Biochemist: The target is 3,4-dihydroxy-2-butanone 4-phosphate synthase from Gammaproteobacteria: MFAPSLARIVQGGTMPNTPSVKLRSALSELAAGNIIILTDDEDRENEGDLCVAAEHATPEAINFMAVHGRGLICLSLPESRVQELGLSLLVPPEANQTAHSTPFCMPVDAREGITTGISAPDRAEAVRVALDPTSKAGALIAPGHLPVLSAKSGGVMERSGHTEASVELTQLAGLRPGAVICEIMNREGGMASQHDLKRLAKEFGLTTLAIRDLVDYLQLDSRFSDCSIERRLAGDSF

The starting minibinder is: MTAKEYLREVVDSFAEDYEDDFIDLFGETEENKKIGKELKDHIREKLMKFVEEVPDDLEADELAFFR

In silico complex, binder last:
Amino acid sequence: MFAPSLARIVQGGTMPNTPSVKLRSALSELAAGNIIILTDDEDRENEGDLCVAAEHATPEAINFMAVHGRGLICLSLPESRVQELGLSLLVPPEANQTAHSTPFCMPVDAREGITTGISAPDRAEAVRVALDPTSKAGALIAPGHLPVLSAKSGGVMERSGHTEASVELTQLAGLRPGAVICEIMNREGGMASQHDLKRLAKEFGLTTLAIRDLVDYLQLDSRFSDCSIERRLAGDSF
Amino acid sequence: MTAKEYLREVVDSFAEDYEDDFIDLFGETEENKKIGKELKDHIREKLMKFVEEVPDDLEADELAFFR
Repeated sequence: MFAPSLARIVQGGTMPNTPSVKLRSALSELAAGNIIILTDDEDRENEGDLCVAAEHATPEAINFMAVHGRGLICLSLPESRVQELGLSLLVPPEANQTAHSTPFCMPVDAREGITTGISAPDRAEAVRVALDPTSKAGALIAPGHLPVLSAKSGGVMERSGHTEASVELTQLAGLRPGAVICEIMNREGGMASQHDLKRLAKEFGLTTLAIRDLVDYLQLDSRFSDCSIERRLAGDSF
Repeated sequence: MTAKEYLREVVDSFAEDYEDDFIDLFGETEENKKIGKELKDHIREKLMKFVEEVPDDLEADELAFFR
């Protein structure tokens, strides 16, 4: 009785192809522990973040972000994990301002095994503790040096930001849910332009993925094929 | 002390640590001091938006954190 396994393979091969070679490349890079560039929709200033899976957020990866991204380094986690760790958002849980872009938790440090908390090894330790399923309340302390971002459980279809996209990409890559992201700034202290992002990608061989490509892929998935225009409009706030 | 006053101090200290880390990484030149200050101000502005949403009359000891 071999029909179910073969039928699944054949059935997947007959579905409409998703055109996003970049999505497959980005998932492969994240699974390998590599940093990618994750960008906003093209009709914005094309702001980009460096993104690495939290499972692979080594001191070296975080140092790369500090040196070459030069912006705020955050840990994105599913909101269920944020709740498990006992982390509090800076604003009340009631979403009075759902149009505000990023729900920050109080920055944290690992309670143990660090120095001042700001160094790349110290922030990597905070990430490791946050991701470790055995960590209990009190394994992280506040205030610290690693801001935590709470990703909506509905992913990019609920809120299409770097926070949700970074977490969802780790899930699609088969990794523990969570990512470390870093704003990419130019050498003059402003936000990196599209030209700056392409230069960084070329210099270090980084794959780039637009969040729109993830959204488009998910809309073509049969589980999202009945997505209404109303649900799409409600999900584009930051 | 109110929660908002406490959180402002937290954000200020955090932003200063980022500036100091930048200077440690790139060295203390006039150009790097300018960029480091811009990084500090960027981080402060970004986080302060959330602090300003905290109720004015909430006391700092009412914040729920695990340590």

Structural biologist: The structures and binding effects are predictions, not measurements, and may be mistaken.

Biochemist: What does p.Lys46Trp do to the binder?

Structural biologist: Lys46, in helix 2, lies against the target's Leu72 and forms a salt bridge with its Glu183. The mutant is far less likely to bind than the starting design, by the model. Tryptophan keeps only the Leu72 contact, so losing the charge pair probably matters.

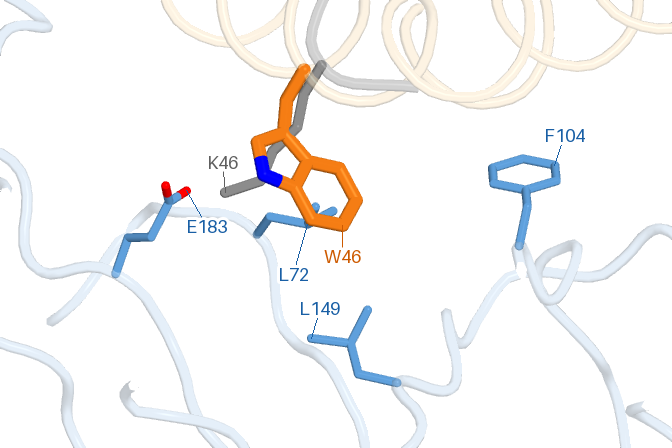
The p.Lys46Trp site, with the old side chain gray, the new one orange, and target residues, including Leu72 and Glu183, blue. Here and below, any dashes link polar atoms that lie close in one sampled model; only those that persist from model to model count as bonds in the text.

Biochemist: And p.Tyr18Asn?

Structural biologist: Tyr18, in helix 1, touches the target's Leu72 and Ile118 and hydrogen-bonds to its Arg123 and Ile73 backbone. The model makes binding far less likely. Asparagine cannot be placed reliably, though it may be too short to fill this site.

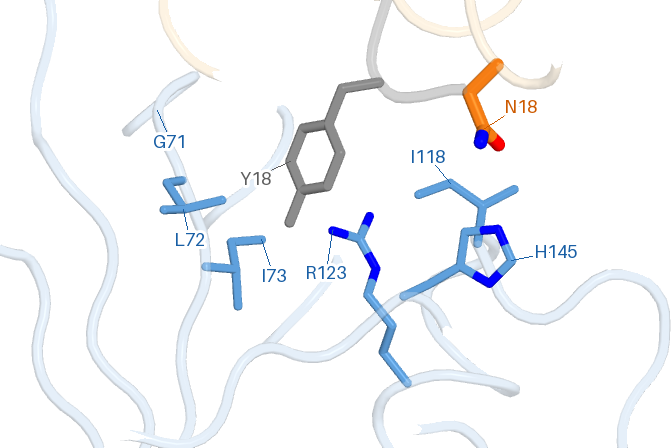
The p.Tyr18Asn mutant laid onto the earlier pose, near target Leu72, Ile73, Ile118 and Arg123.

Biochemist: What about p.Asp17Trp?

Structural biologist: Asp17, in helix 1, rests against the target's His145 and hydrogen-bonds to it. This mutant is predicted to be less likely to bind. Tryptophan still touches His145 but lacks the hydrogen bond, while binder Tyr18 and Lys46 lose contact with target Ile118 and Leu72, respectively. Its bulk may unsettle the surrounding fit.

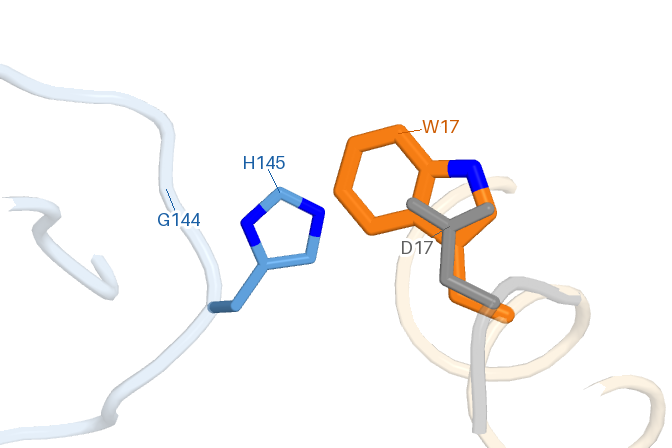
The p.Asp17Trp site with target Gly144 and His145.

Biochemist: How does p.Leu39Asp fare?

Structural biologist: Leu39, in helix 2, only grazes the target's Arg70 and Gly71. By the model, binding is far less likely. Aspartate's placement is uncertain, so contacts cannot explain this; perhaps a charge is costly in a sheltered spot.

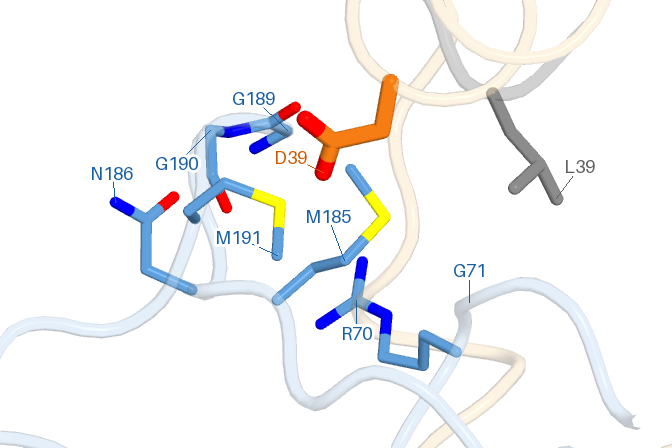
The p.Leu39Asp mutant overlaid on the earlier pose, near target Arg70, Gly71 and Met185.

Biochemist: What happens with p.Asp21Trp?

Structural biologist: Asp21, in helix 1, touches the target's Ile118 and forms a salt bridge with its Arg123. Predicted binding is about as likely as before. Tryptophan lies against target Ala66, Ile118 and Arg123. Binder Tyr18 gains a hydrogen bond to the target's Gly71 backbone, and binder Val51 meets target Leu90. The salt bridge seems replaceable.

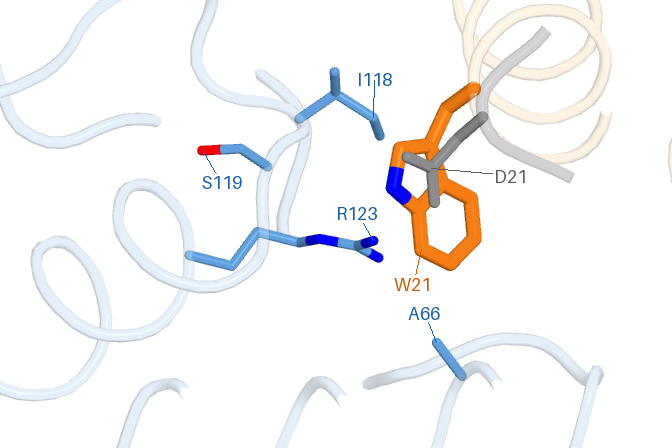
The p.Asp21Trp site with target Ala66, Ile118 and Arg123.

Biochemist: And p.Tyr18Leu?

Structural biologist: This replaces the tyrosine contacting target Leu72, Ile73, Ile118 and Arg123. The mutant is far less likely to bind, by the model. Leucine retains only Ile118, suggesting that a branched, purely nonpolar side chain suits this partly polar site poorly.

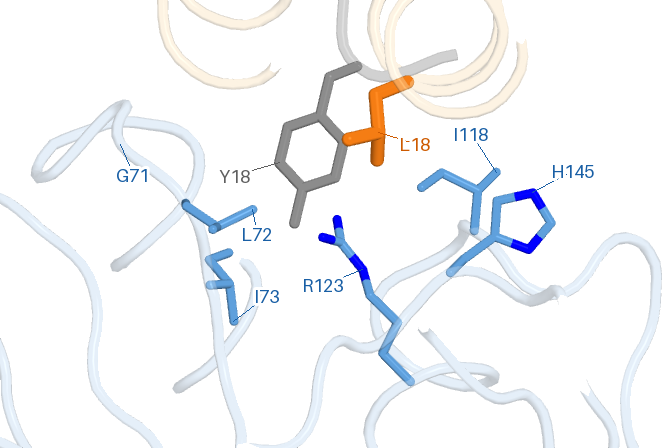
The p.Tyr18Leu site with target Leu72, Ile73, Ile118 and Arg123.

Biochemist: What does p.Asp17Pro do?

Structural biologist: It removes the aspartate hydrogen-bonded to target His145. Binding becomes far less likely in the model. Proline hardly reaches His145, and binder Lys46 loses target Leu72, although binder Leu58 picks up target Ala95. Besides losing the hydrogen bond, proline probably distorts helix 1.

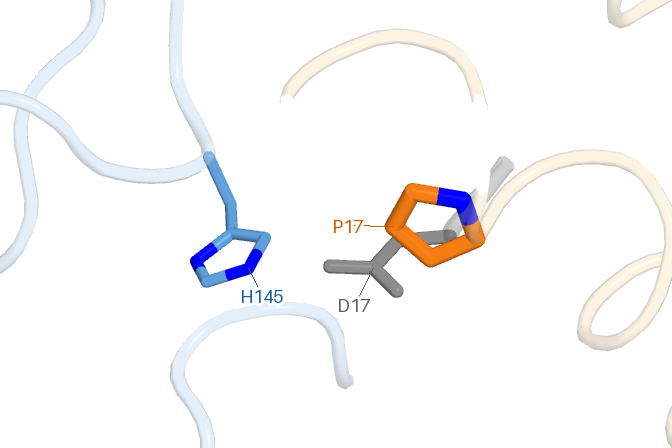
The p.Asp17Pro site with target His145.

Biochemist: How about p.Asp21Asn?

Structural biologist: The current lead is still the starting design, where Asp21 touches target Ile118 and pairs with target Arg123. The mutant is more likely to bind, by the model, and becomes the current lead. Asparagine keeps Ile118 without the salt bridge. A neutral group may be cheaper to bury there, though tryptophan's lack of benefit suggests size matters too.

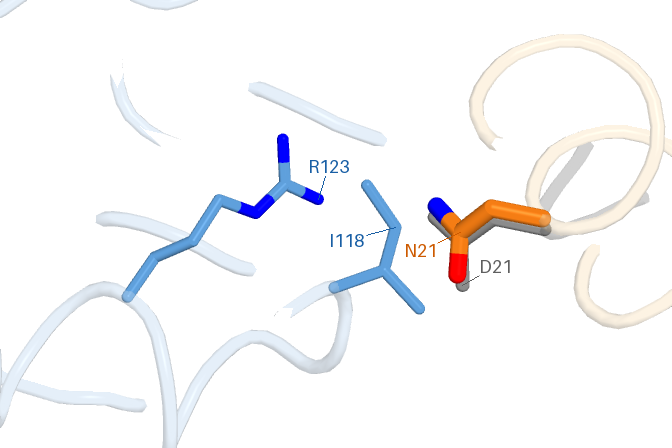
The p.Asp21Asn site with target Ile118 and Arg123.

Biochemist: What about adding p.Glu38Lys?

Structural biologist: Glu38, in helix 2, just brushes the target's Glu188 and Gly189. The model finds this mutant more likely to bind, so the current lead now carries both Asn21 and Lys38. Lysine hydrogen-bonds to the Glu188 backbone and rests on Gly189, while binder Ile35 also meets Glu188. Reversing the charge plausibly relieves repulsion from that glutamate.

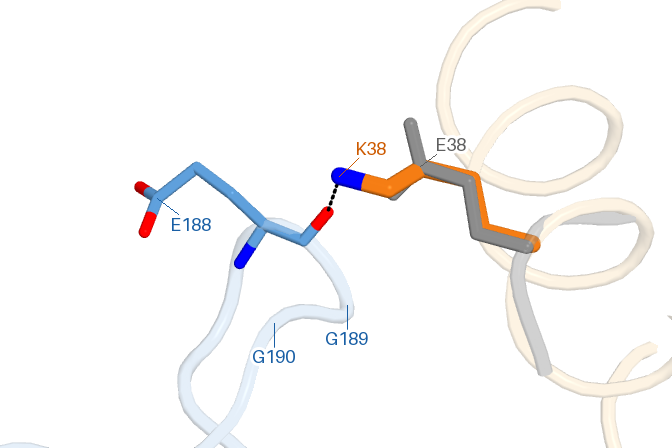
The p.Glu38Lys site with target Glu188 and Gly189.

Biochemist: And p.Phe26His?

Structural biologist: Phe26, in helix 1, sits against target Val67 and Arg70. The predicted likelihood of binding is essentially unchanged, and phenylalanine stays. Histidine keeps Val67, and binder Lys46 gains target Phe104. A smaller, more polar ring seems adequate.

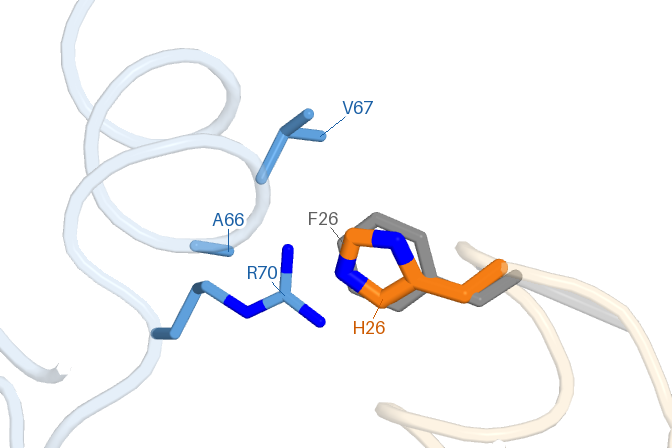
The p.Phe26His site with target Val67 and Arg70.

Biochemist: What comes of p.Phe14Gln?

Structural biologist: Phe14, in helix 1, nestles among target Leu72, Pro107, His145 and Pro147. By the model, the mutant is less likely to bind. Glutamine keeps Pro107 and His145 and hydrogen-bonds to the target's Gly144 backbone, but the binder shifts, rearranging other contacts. The new bond apparently cannot replace the ring's nonpolar packing.

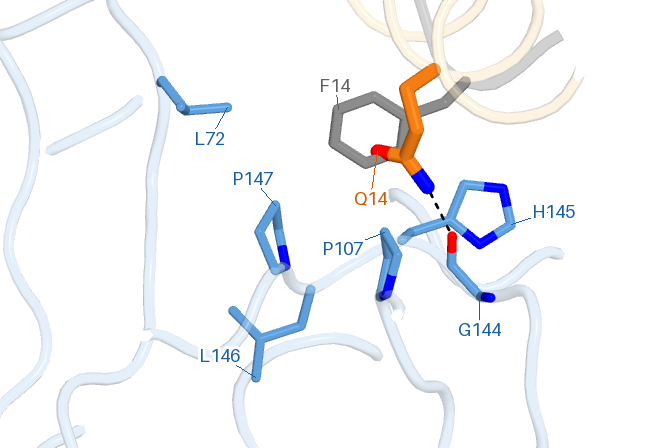
The p.Phe14Gln site with target Leu72, Pro107, Gly144, His145 and Pro147.

Biochemist: And p.Ala64Pro?

Structural biologist: Ala64, in a binder loop, skims target Ser88. Modelled binding is about equally likely, so alanine stays. Proline is similarly peripheral, which may explain the tolerance, although binder Val10 gains target Met106 and binder Phe65 gains Ser88.

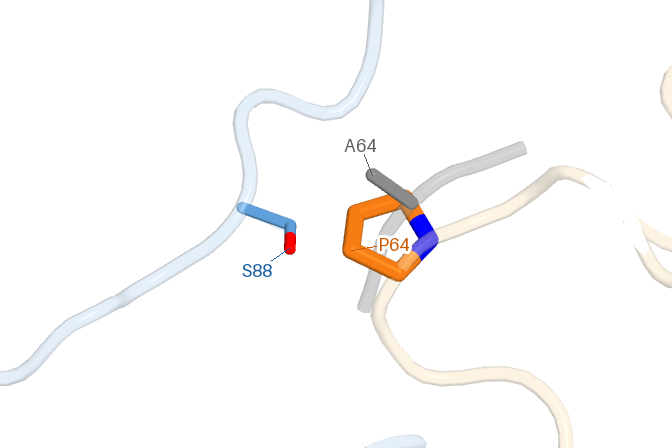
The p.Ala64Pro site with target Ser88.

Biochemist: How does p.Tyr18Gln fare?

Structural biologist: Tyr18 still lies against target Leu72 and Ile118, hydrogen-bonding to the target's Ile73 backbone and Arg123. The mutant is about as likely to bind as the current lead, by the model, and is not kept. Glutamine only grazes target Ile118, Arg123 and His145. Gains elsewhere, including a backbone hydrogen bond from binder Phe65 to target Ser88, may compensate. Local contacts do not explain the contrast with asparagine and leucine, but those mutants also lack Asn21 and Lys38.

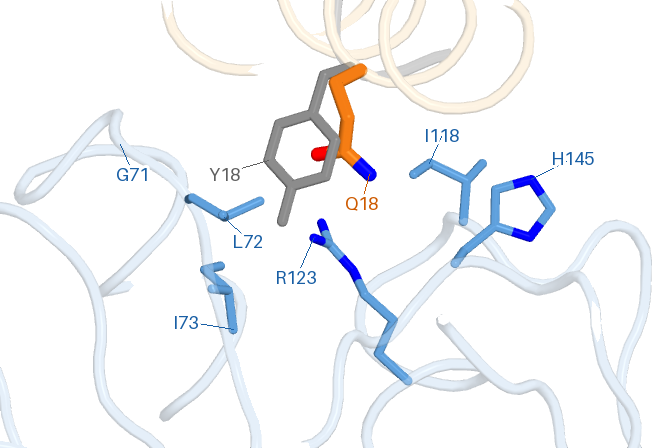
The p.Tyr18Gln site with target Ile118, Arg123 and His145.

Biochemist: What about p.Leu47Phe?

Structural biologist: Leu47, in helix 2, contacts target Phe104. The model rates binding about as likely, and leucine stays. Phenylalanine additionally reaches target Leu72, Leu90 and Pro147, so leucine perhaps already supplies enough packing.

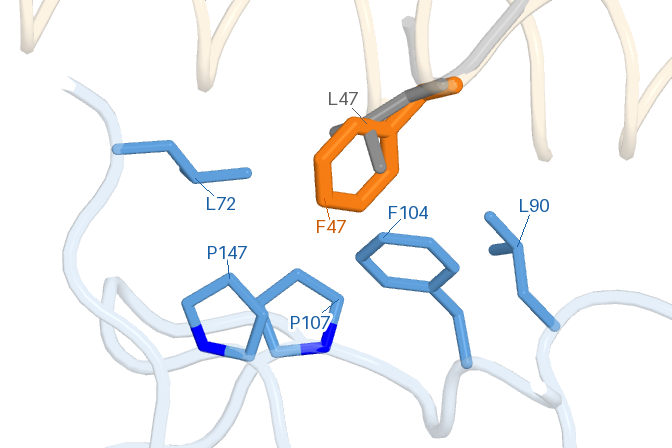
The p.Leu47Phe site with target Leu72, Leu90, Phe104 and Pro147.

Biochemist: And p.Leu58His?

Structural biologist: Leu58, in a binder loop, has no lasting contact with the target. Predicted binding is neither clearly more nor less likely, so the current lead stands. Histidine finds no stable partner either, probably explaining the small effect, though binder Val10 and Val51 gain target Met106 and Leu90, respectively.

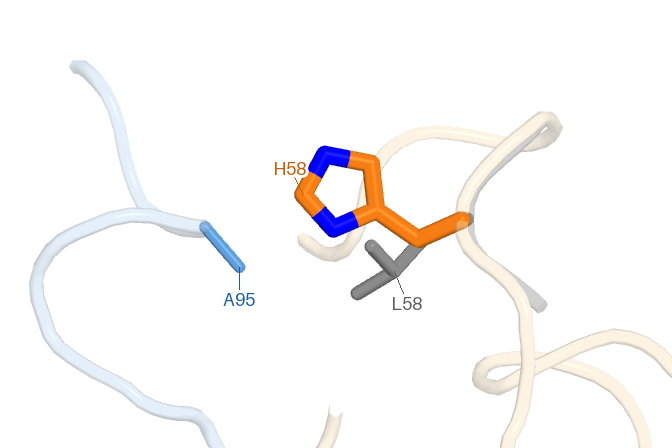
The p.Leu58His site with target Ala95.

Biochemist: Which design comes out best overall?

Structural biologist: The one carrying p.Asp21Asn and p.Glu38Lys. It is far more likely to bind than the starting design, by the model, and its interface is confidently predicted: MTAKEYLREVVDSFAEDYEDNFIDLFGETEENKKIGKKLKDHIREKLMKFVEEVPDDLEADELAFFR

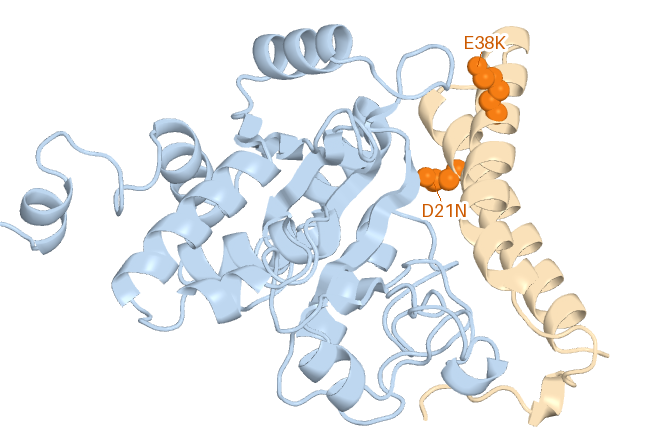
The final complex, with the target pale blue, the binder pale orange, and binder Asn21 and Lys38 as orange spheres.

Biochemist: So what does this target want from a binder?

Structural biologist: In helix 1, the predictions favor an aromatic Phe14 against target Leu72, Pro107 and Pro147, a hydrogen-bonding Asp17 at target His145, and a small, neutral Asn21 beside target Ile118. Binder Tyr18 supplies packing and hydrogen bonds, although glutamine is tolerated in the improved design.

In helix 2, they favor positive side chains facing acidic patches: Lys38 near target Glu188 and Lys46 at target Glu183. Binder position 47 accepts either leucine or phenylalanine against target Phe104.

They disfavor giving the binder glutamine at 14, proline or tryptophan at 17, asparagine or leucine at 18, aspartate at 39, or tryptophan at 46. Extra contacts alone need not improve predicted binding, and each salt bridge has to be judged in its surroundings.